User: The target, a DUF2237 domain-containing protein from Acinetobacter: MSIHPDPNINRLNVLGEPLSSCCFDPITGYFRNGFCHTATTDLGQHTVCAQMTSEFLNYSQKVGNDLITPFPEAGFPGLKPGDFWCICVTRWVDAYQDGYAPPIKIQACHQAALSYVPLDVLMDYAV
The starting antibody Fv: VH: EVKLVESGGDLVKPGGSLKLSCAASGFTFSKYAMSWVRQTPDKRLEWVATIRNQKGKKYYPDSVKGRFTISRDNAKNTLYLQIDSLKSEDTAIYFCARLNYFTGMDYWGQGTSVTVSS VL: DIVMTQSPATLSVTPGDRVSLSCRASQTVLKNLHWYQQKSHESPRLLIKFASERDSGIPSRFSGSGSGSDFTLSINSVEPEDVGVYYCQNGVTSPITFGGGTKLEIK

Backbone model:
Amino acid sequence: MSIHPDPNINRLNVLGEPLSSCCFDPITGYFRNGFCHTATTDLGQHTVCAQMTSEFLNYSQKVGNDLITPFPEAGFPGLKPGDFWCICVTRWVDAYQDGYAPPIKIQACHQAALSYVPLDVLMDYAV
Amino acid sequence: EVKLVESGGDLVKPGGSLKLSCAASGFTFSKYAMSWVRQTPDKRLEWVATIRNQKGKKYYPDSVKGRFTISRDNAKNTLYLQIDSLKSEDTAIYFCARLNYFTGMDYWGQGTSVTVSS
Amino acid sequence: DIVMTQSPATLSVTPGDRVSLSCRASQTVLKNLHWYQQKSHESPRLLIKFASERDSGIPSRFSGSGSGSDFTLSINSVEPEDVGVYYCQNGVTSPITFGGGTKLEIK
Repeated sequence: MSIHPDPNINRLNVLGEPLSSCCFDPITGYFRNGFCHTATTDLGQHTVCAQMTSEFLNYSQKVGNDLITPFPEAGFPGLKPGDFWCICVTRWVDAYQDGYAPPIKIQACHQAALSYVPLDVLMDYAV
Repeated sequence: EVKLVESGGDLVKPGGSLKLSCAASGFTFSKYAMSWVRQTPDKRLEWVATIRNQKGKKYYPDSVKGRFTISRDNAKNTLYLQIDSLKSEDTAIYFCARLNYFTGMDYWGQGTSVTVSS
Repeated sequence: DIVMTQSPATLSVTPGDRVSLSCRASQTVLKNLHWYQQKSHESPRLLIKFASERDSGIPSRFSGSGSGSDFTLSINSVEPEDVGVYYCQNGVTSPITFGGGTKLEIK
């Protein structure tokens, strides 16, 4: 079972710079290495380093993406406001459309997120 | 049925001003980002403004920044483009377009013609 | 600014031909690339979004491929109604930019 990023996918952020870490406590990322790295096996495209807000967490739970409840079998600790986490880019996009998009750590968002959301939109949410 | 209808295009002199309107129907206007795109006489397409559905953010290329102002009235389902300090290179057909989320322009109006001439 | 370069400028074909239209970006646009068709005296119409996804109501003879900086719009059997100009569009960053267009005409 592969647990590391795909060597055919770059490790650049949305600014074209080396991808910065998102968070190590809680340790995040599709590969649980603290980075929003991705691979062809990452079907969810966990490329957006988002800072959790109460609004986003509650919205996410309501729409079937429960980020609050721990799921230890998948290494998911449950999140609270203020935590940073690599979330699915399409979940961020849906939240944006509904008015609940959380802020993001721009340097820690993988360049692949730009296939779904333009840089200028991400910059408007940068913390 | 999604429908976008532009109006307000005219013949104007250099240095003049115009306000274009785009009446929207058939969808929840406030949910969508909207853009203006112009087509110059040589058939090239040039994006000139976007207004987002969230935070009201407005974006312009350098070629029109400071002269063009996009705005929207969600209560009237209307998009606007104020065009000031008009130059001959602003001569074009101006289209209103709805964005599919952020970037794909999935519906376009029929356009309104702006001619800048002495 | 991301420059979008389309080739050829004009493509003359016979109905039933398979054709390919090229779009090249000066920087990566990943898959955030859209194709439009504009028929004579009409507005542009979205054909392909995100490099390869047909928009609603677009015939299956149209397809898109590519990622990064090199993209292709294919029509696997050209029909007379396909006459028009085809534009590609960068969707990855401001400014939004379009290619110069490829005019498709019937011989």
Where do they meet?

Reply: On a largely helical surface around V93 to Q97 and L114 to Y125. Target residues have no prefix, while H: and L: mark the antibody's heavy and light chains, each numbered sequentially. All structures and binding effects here are computed, not measured. Each trial alters the incumbent, the best design so far, and is compared with it.

User: H:Q54, in CDR-H2, rests on Y96 and hydrogen-bonds to its backbone. Which direction does predicted binding move with H:Q54W?

Reply: Downward, so the starting design stays. Tryptophan lies against Y96 and G99 but loses the hydrogen bond, which the added bulk apparently cannot replace.

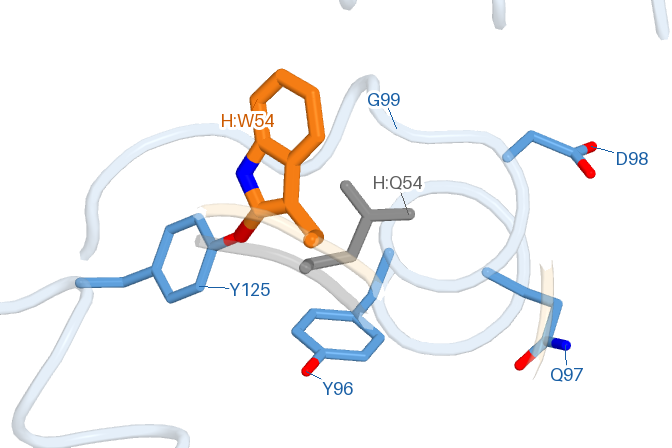
H:Q54W near Y96 and G99, with the old side chain gray, the new one orange and target residues blue. Here and below, any dashes link polar atoms that lie close in one sampled model; the discussion ignores those that don't recur across predictions.

User: H:G56 has no steady target contact, and L:K31, in CDR-L1, only grazes S115. Give me a call on H:G56N+L:K31I: keep, cut, or indifferent?

Reply: Keep; predicted binding improves, making this the incumbent. H:N56 stays off the target, while L:I31 settles against S115 and Y116. A hydrophobic side chain may suit that aromatic neighbor better than lysine, though neither change is tested alone.

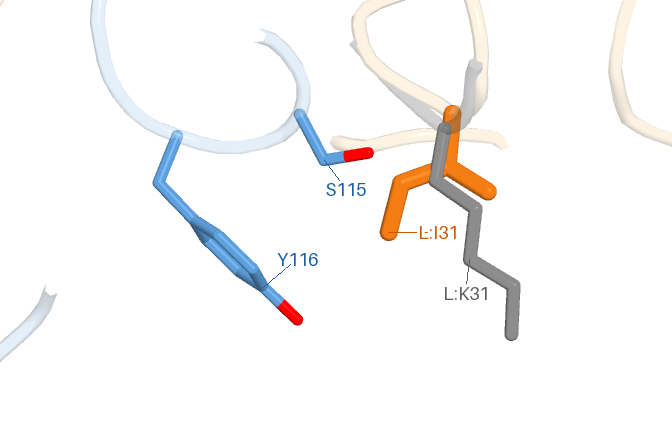
L:K31I beside S115 and Y116.

User: L:V29, also in CDR-L1, makes no lasting contact. Is predicted binding lower or higher after L:V29L?

Reply: Lower, so valine stays. Leucine does not reach the target either, and L:S94 gains packing on D120. The contacts do not explain the decline.

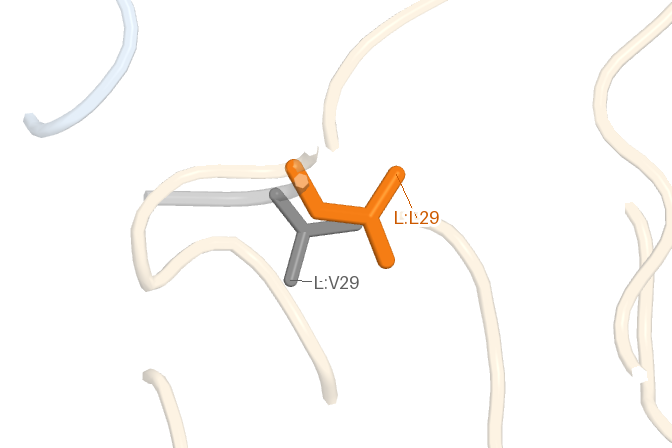
L:V29L, with no target residue close enough to show.

User: H:R52 forms a salt bridge with D120 and leans on V121, while L:L30 lies against Q111, L114 and S115. Does H:R52S+L:L30Y reduce the modelled hold on the target?

Reply: Yes, and the pair is dropped. L:Y30 keeps its neighbors and adds a hydrogen bond to Q111, but H:S52 merely brushes Y96. H:Q54 loses its hydrogen bond and H:F102 leaves V93, although H:K31 and H:Y101 gain contacts. Removing arginine's reach and charge may outweigh the gains, but either change could be responsible.

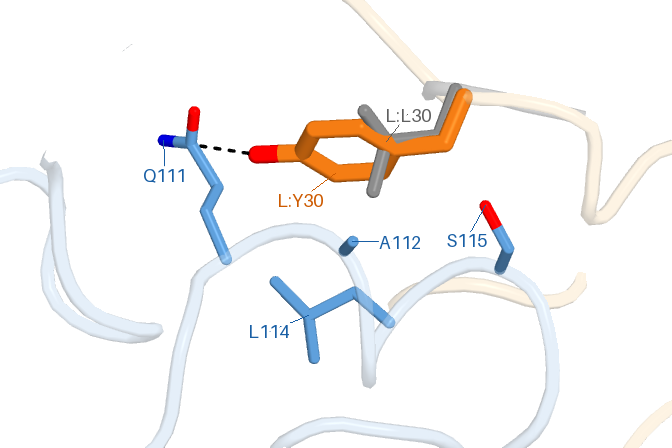
L:L30Y among Q111, L114 and S115.

User: L:V92, in CDR-L3, touches L114 and shares a backbone hydrogen bond with L119. How's predicted binding affected by L:L30F+L:V92A?

Reply: Negatively, so neither is kept. L:F30 covers the same residues as leucine, but L:A92 gives up L114 and the backbone bond, only skimming P118 and L119. L:S94 also loses its hydrogen bond to D120. Alanine may be too small here, though phenylalanine could share the blame.

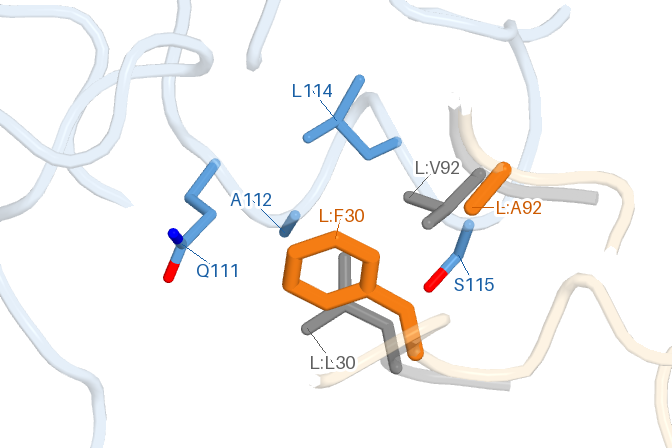
L:L30F+L:V92A near Q111, L114 and S115.

User: H:Y101, in CDR-H3, sits on V93 and Q97, and L:G91 just grazes P118. Which way does predicted binding go with H:Y101F+L:G91F?

Reply: Sharply downward, and the incumbent stands. The variant has no reliable placement on the target, so new contacts cannot be read. Adding a ring where glycine sat seems more disruptive than removing a hydroxyl, but this trial cannot separate them.

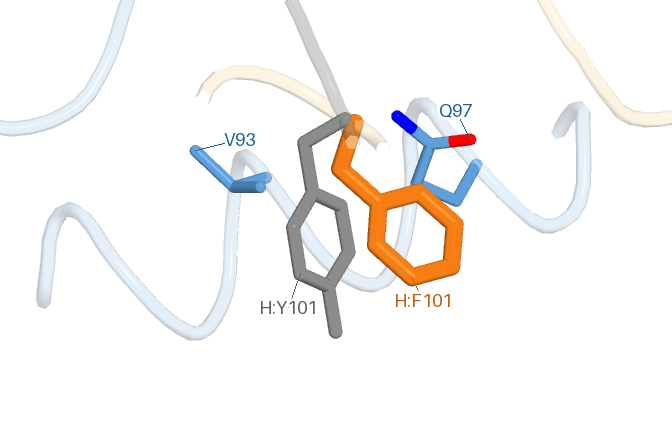
H:Y101F beside V93 and Q97.

User: L:S94 hydrogen-bonds to D120. Keep, cut, or indifferent on L:S94Y?

Reply: Cut; predicted binding is far worse. Tyrosine presses against D120 without the hydrogen bond, and a new one between H:Y101 and D94 does not compensate. Serine's short reach probably places its hydroxyl where the carboxylate can use it.

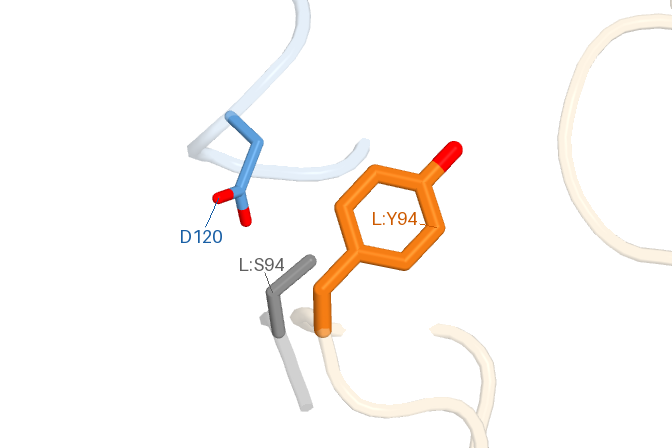
L:S94Y next to D120.

User: Back to H:Y101, which rests on V93 and Q97. Is predicted binding lower or higher after H:Y101V?

Reply: Neither; it is essentially the same, and tyrosine stays. Valine touches both residues, so modest nonpolar packing seems sufficient. With the hydroxyl apparently dispensable, L:G91F becomes the likelier culprit in the earlier pair.

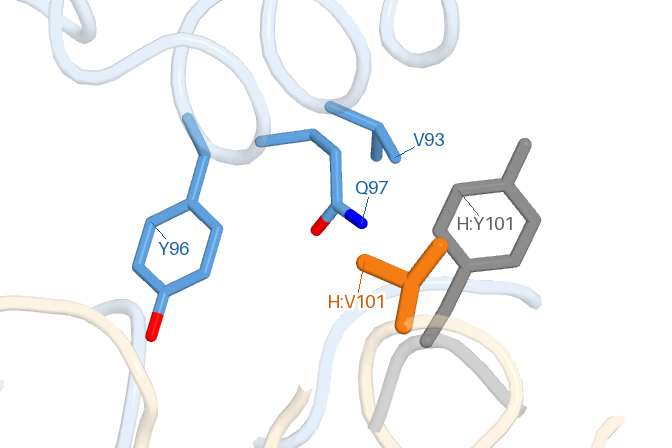
H:Y101V near V93, Y96 and Q97.

User: H:Y59 lies against D120 and hydrogen-bonds to D124, while L:V92 contacts L114 and the L119 backbone. Does H:Y59W+L:V92A weaken the modelled hold?

Reply: Yes, greatly, and both are discarded. H:W59 hardly reaches D120, and L:A92 has no stable contact. L:L30 and L:N32 come away from S115, and L:N32 loses its bond to the L114 backbone. New heavy-chain contacts with D94, Q97 and D98 do not make up for this. Tyrosine's hydroxyl probably suits the acidic patch, but alanine may also contribute to the loss.

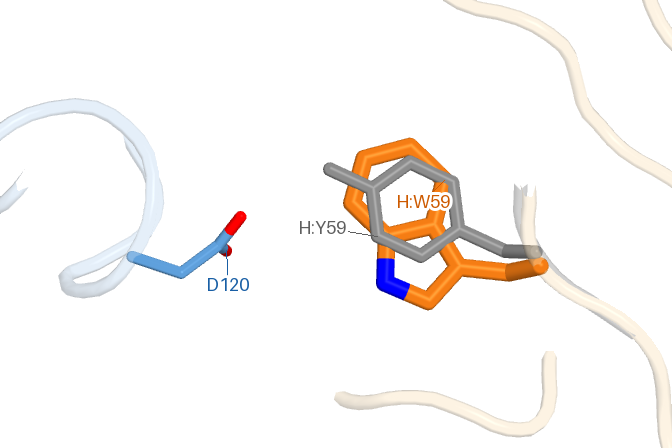
H:Y59W near D120, with the old binder laid onto the new pose.

User: L:V92 still has those contacts, and nearby L:P95 has no steady ones. How's predicted binding affected by L:V92Y+L:P95L?

Reply: Positively, and the pair enters the incumbent. L:Y92 packs against L114 without the L119 bond, while L:L95 stays off the target. H:K31 gains a salt bridge with D98, H:K55 meets D124, and H:Y59 switches its hydrogen bond from D124 to D120. The H:R52 salt bridge and the L:N32 bond to L114 disappear, so neither seems essential. Tyrosine may cover L114 better, or replacing proline may let the loop resettle; the credit cannot be divided.

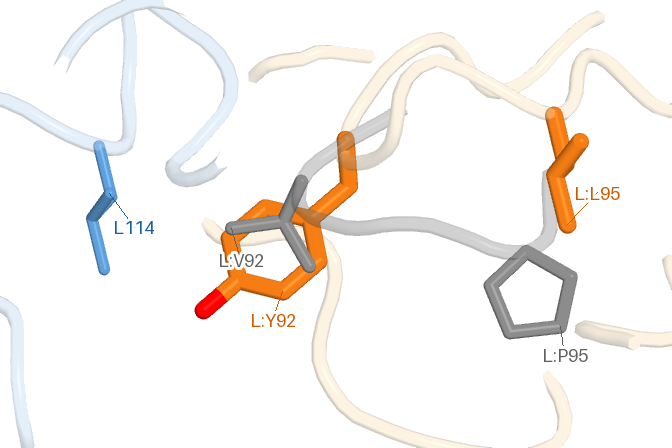
L:V92Y+L:P95L near L114.

User: L:I31 now touches S115 and the target's histidine H4, while L:S52, in CDR-L2, has no steady contact. Which direction does predicted binding move with L:I31P+L:S52R?

Reply: Downward, so neither carries forward. L:P31 retains only S115, L:R52 finds no partner, and both L:L30 and L:Y92 lose L114. Proline may bend CDR-L1 unfavorably, although an effect of arginine cannot be excluded.

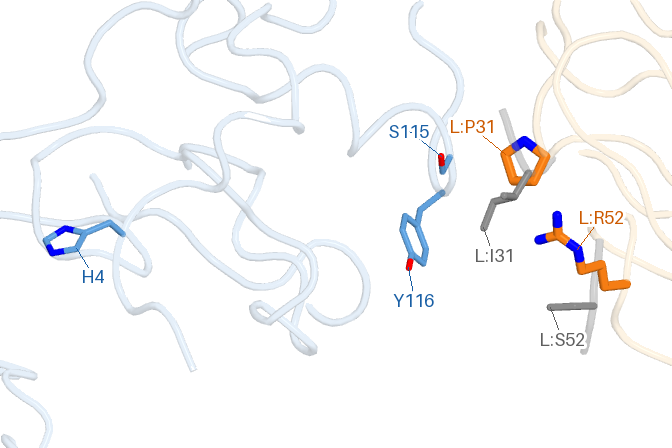
L:I31P+L:S52R with target residues H4, S115 and Y116.

User: H:G104, in CDR-H3, makes no stable contact with the target. What's the call on H:G104M?

Reply: Keep; predicted binding improves, giving a new incumbent. Methionine makes no steady contact either, but H:Y101 gains T90 and Y116, and L:N32 packs on S115. Hydrogen bonds from H:K31 to Q97 and H:Y101 to D94 go, as does H:K57's packing on D124. The benefit looks indirect, perhaps from supporting the loop in a better position.

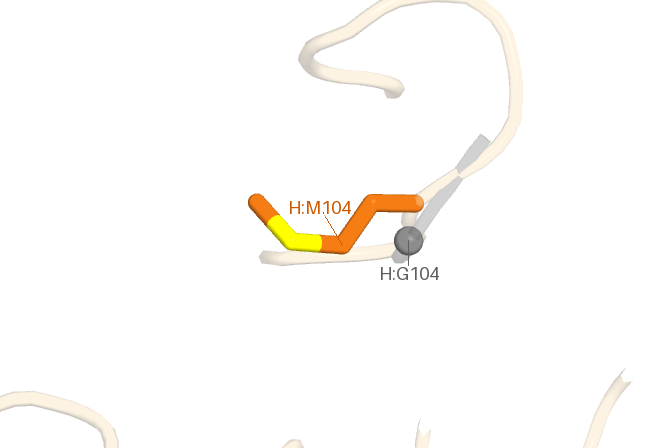
H:G104M, with no target residue near enough to draw.

User: H:F102 nestles among V93, Y96, V117, P118 and V121, and L:L30 rests on L114 and S115. Is predicted binding lower or higher after H:F102D+L:L30D?

Reply: Much lower, so the incumbent is unchanged. H:D102 hydrogen-bonds to Y96 and still meets P118 and V121, but loses V93 and V117. L:D30 bonds to S115 and abandons L114. Both put charge against nonpolar surface, where shedding water probably costs more than the new bonds return. Their separate costs are unknown.

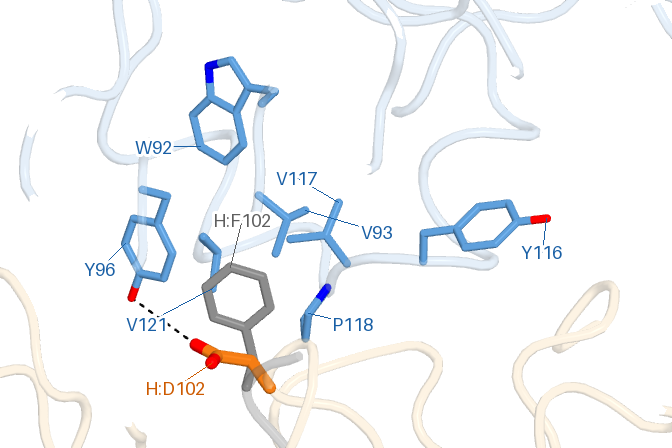
H:F102D amid V93, Y96, V117, P118 and V121.

User: L:G91 makes only glancing contact with P118. Does L:G91D loosen the modelled hold?

Reply: Yes, severely, and glycine stays. No dependable pose emerges, as with the pair containing L:G91F. Since an acid and a ring both accompany that result, the position may lack room for a side chain or need glycine's backbone freedom.

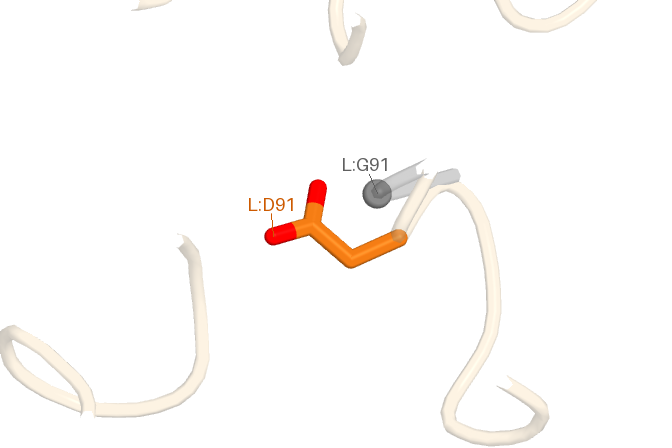
L:G91D laid onto the earlier design's pose, with no target residue close enough to show.

User: L:N32 lies against S115 and hydrogen-bonds to its backbone. How's predicted binding affected by L:N32Q?

Reply: It isn't, really, so asparagine remains. Glutamine bonds to the L114 backbone instead and packs on S115 and Y116. Either amide seems able to find a backbone partner here.

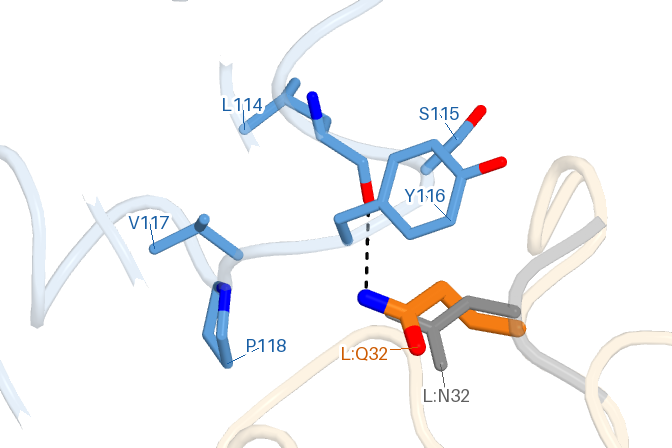
L:N32Q alongside L114, S115 and Y116.

User: H:R52 now leans on V121, and L:F50, in CDR-L2, on Y116. Which way does predicted binding move with H:R52N+L:F50L?

Reply: Steeply downward, and both are rejected. H:N52 only brushes Y96, and L:L50 leaves Y116, scarcely touching S115. H:Q54 loses its bond to Y96, H:K55 leaves Y125, and L:L30 leaves S115. Both pairs that shorten H:R52 lose the V121 contact, suggesting its length matters, but losing the aromatic contact with Y116 may count too.

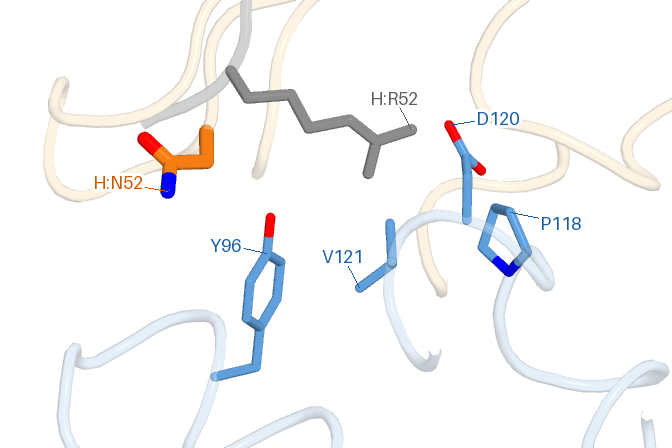
H:R52N near Y96, D120 and V121.

User: Which design comes out best overall?

Reply: The one carrying H:G56N+H:G104M+L:K31I+L:V92Y+L:P95L. It is predicted to bind far better than the start, with a confidently modelled interface.

Its sequence: VH: EVKLVESGGDLVKPGGSLKLSCAASGFTFSKYAMSWVRQTPDKRLEWVATIRNQKNKKYYPDSVKGRFTISRDNAKNTLYLQIDSLKSEDTAIYFCARLNYFTMMDYWGQGTSVTVSS VL: DIVMTQSPATLSVTPGDRVSLSCRASQTVLINLHWYQQKSHESPRLLIKFASERDSGIPSRFSGSGSGSDFTLSINSVEPEDVGVYYCQNGYTSLITFGGGTKLEIK

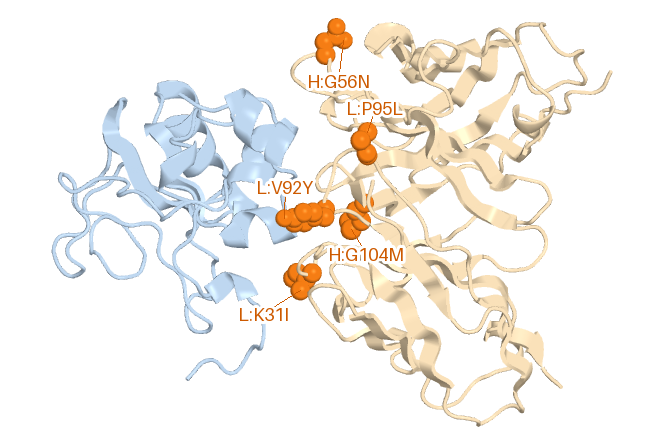
The final complex, with the target pale blue, the binder pale orange and side chains that differ from the start as orange spheres.

User: What does this target want from a binder?

Reply: The predictions favor a nonpolar center, with H:F102 among V93, Y96, V117, P118 and V121, and the long H:R52 reaching V121. Beside it, H:101 accepts tyrosine or valine. Along L114 to Y116, they favor hydrophobic or aromatic side chains at L:30, L:31, L:50 and L:92, plus an amide at L:32. Much of that rests on paired changes, so individual preferences are tentative.

The rim is polar. H:Q54 bonds to the Y96 backbone, the hydroxyls of H:Y59 and L:S94 meet D120, and lysines H:K31 and H:K57 pair with D98 and D124. Away from direct contact, the predictions favor methionine at H:104 and valine at L:29.

They argue against replacing L:G91, trading the hydrogen bonds of H:Q54 or L:S94 for bulky rings and, less certainly, shrinking H:R52 or L:92 or placing acids against the nonpolar patches.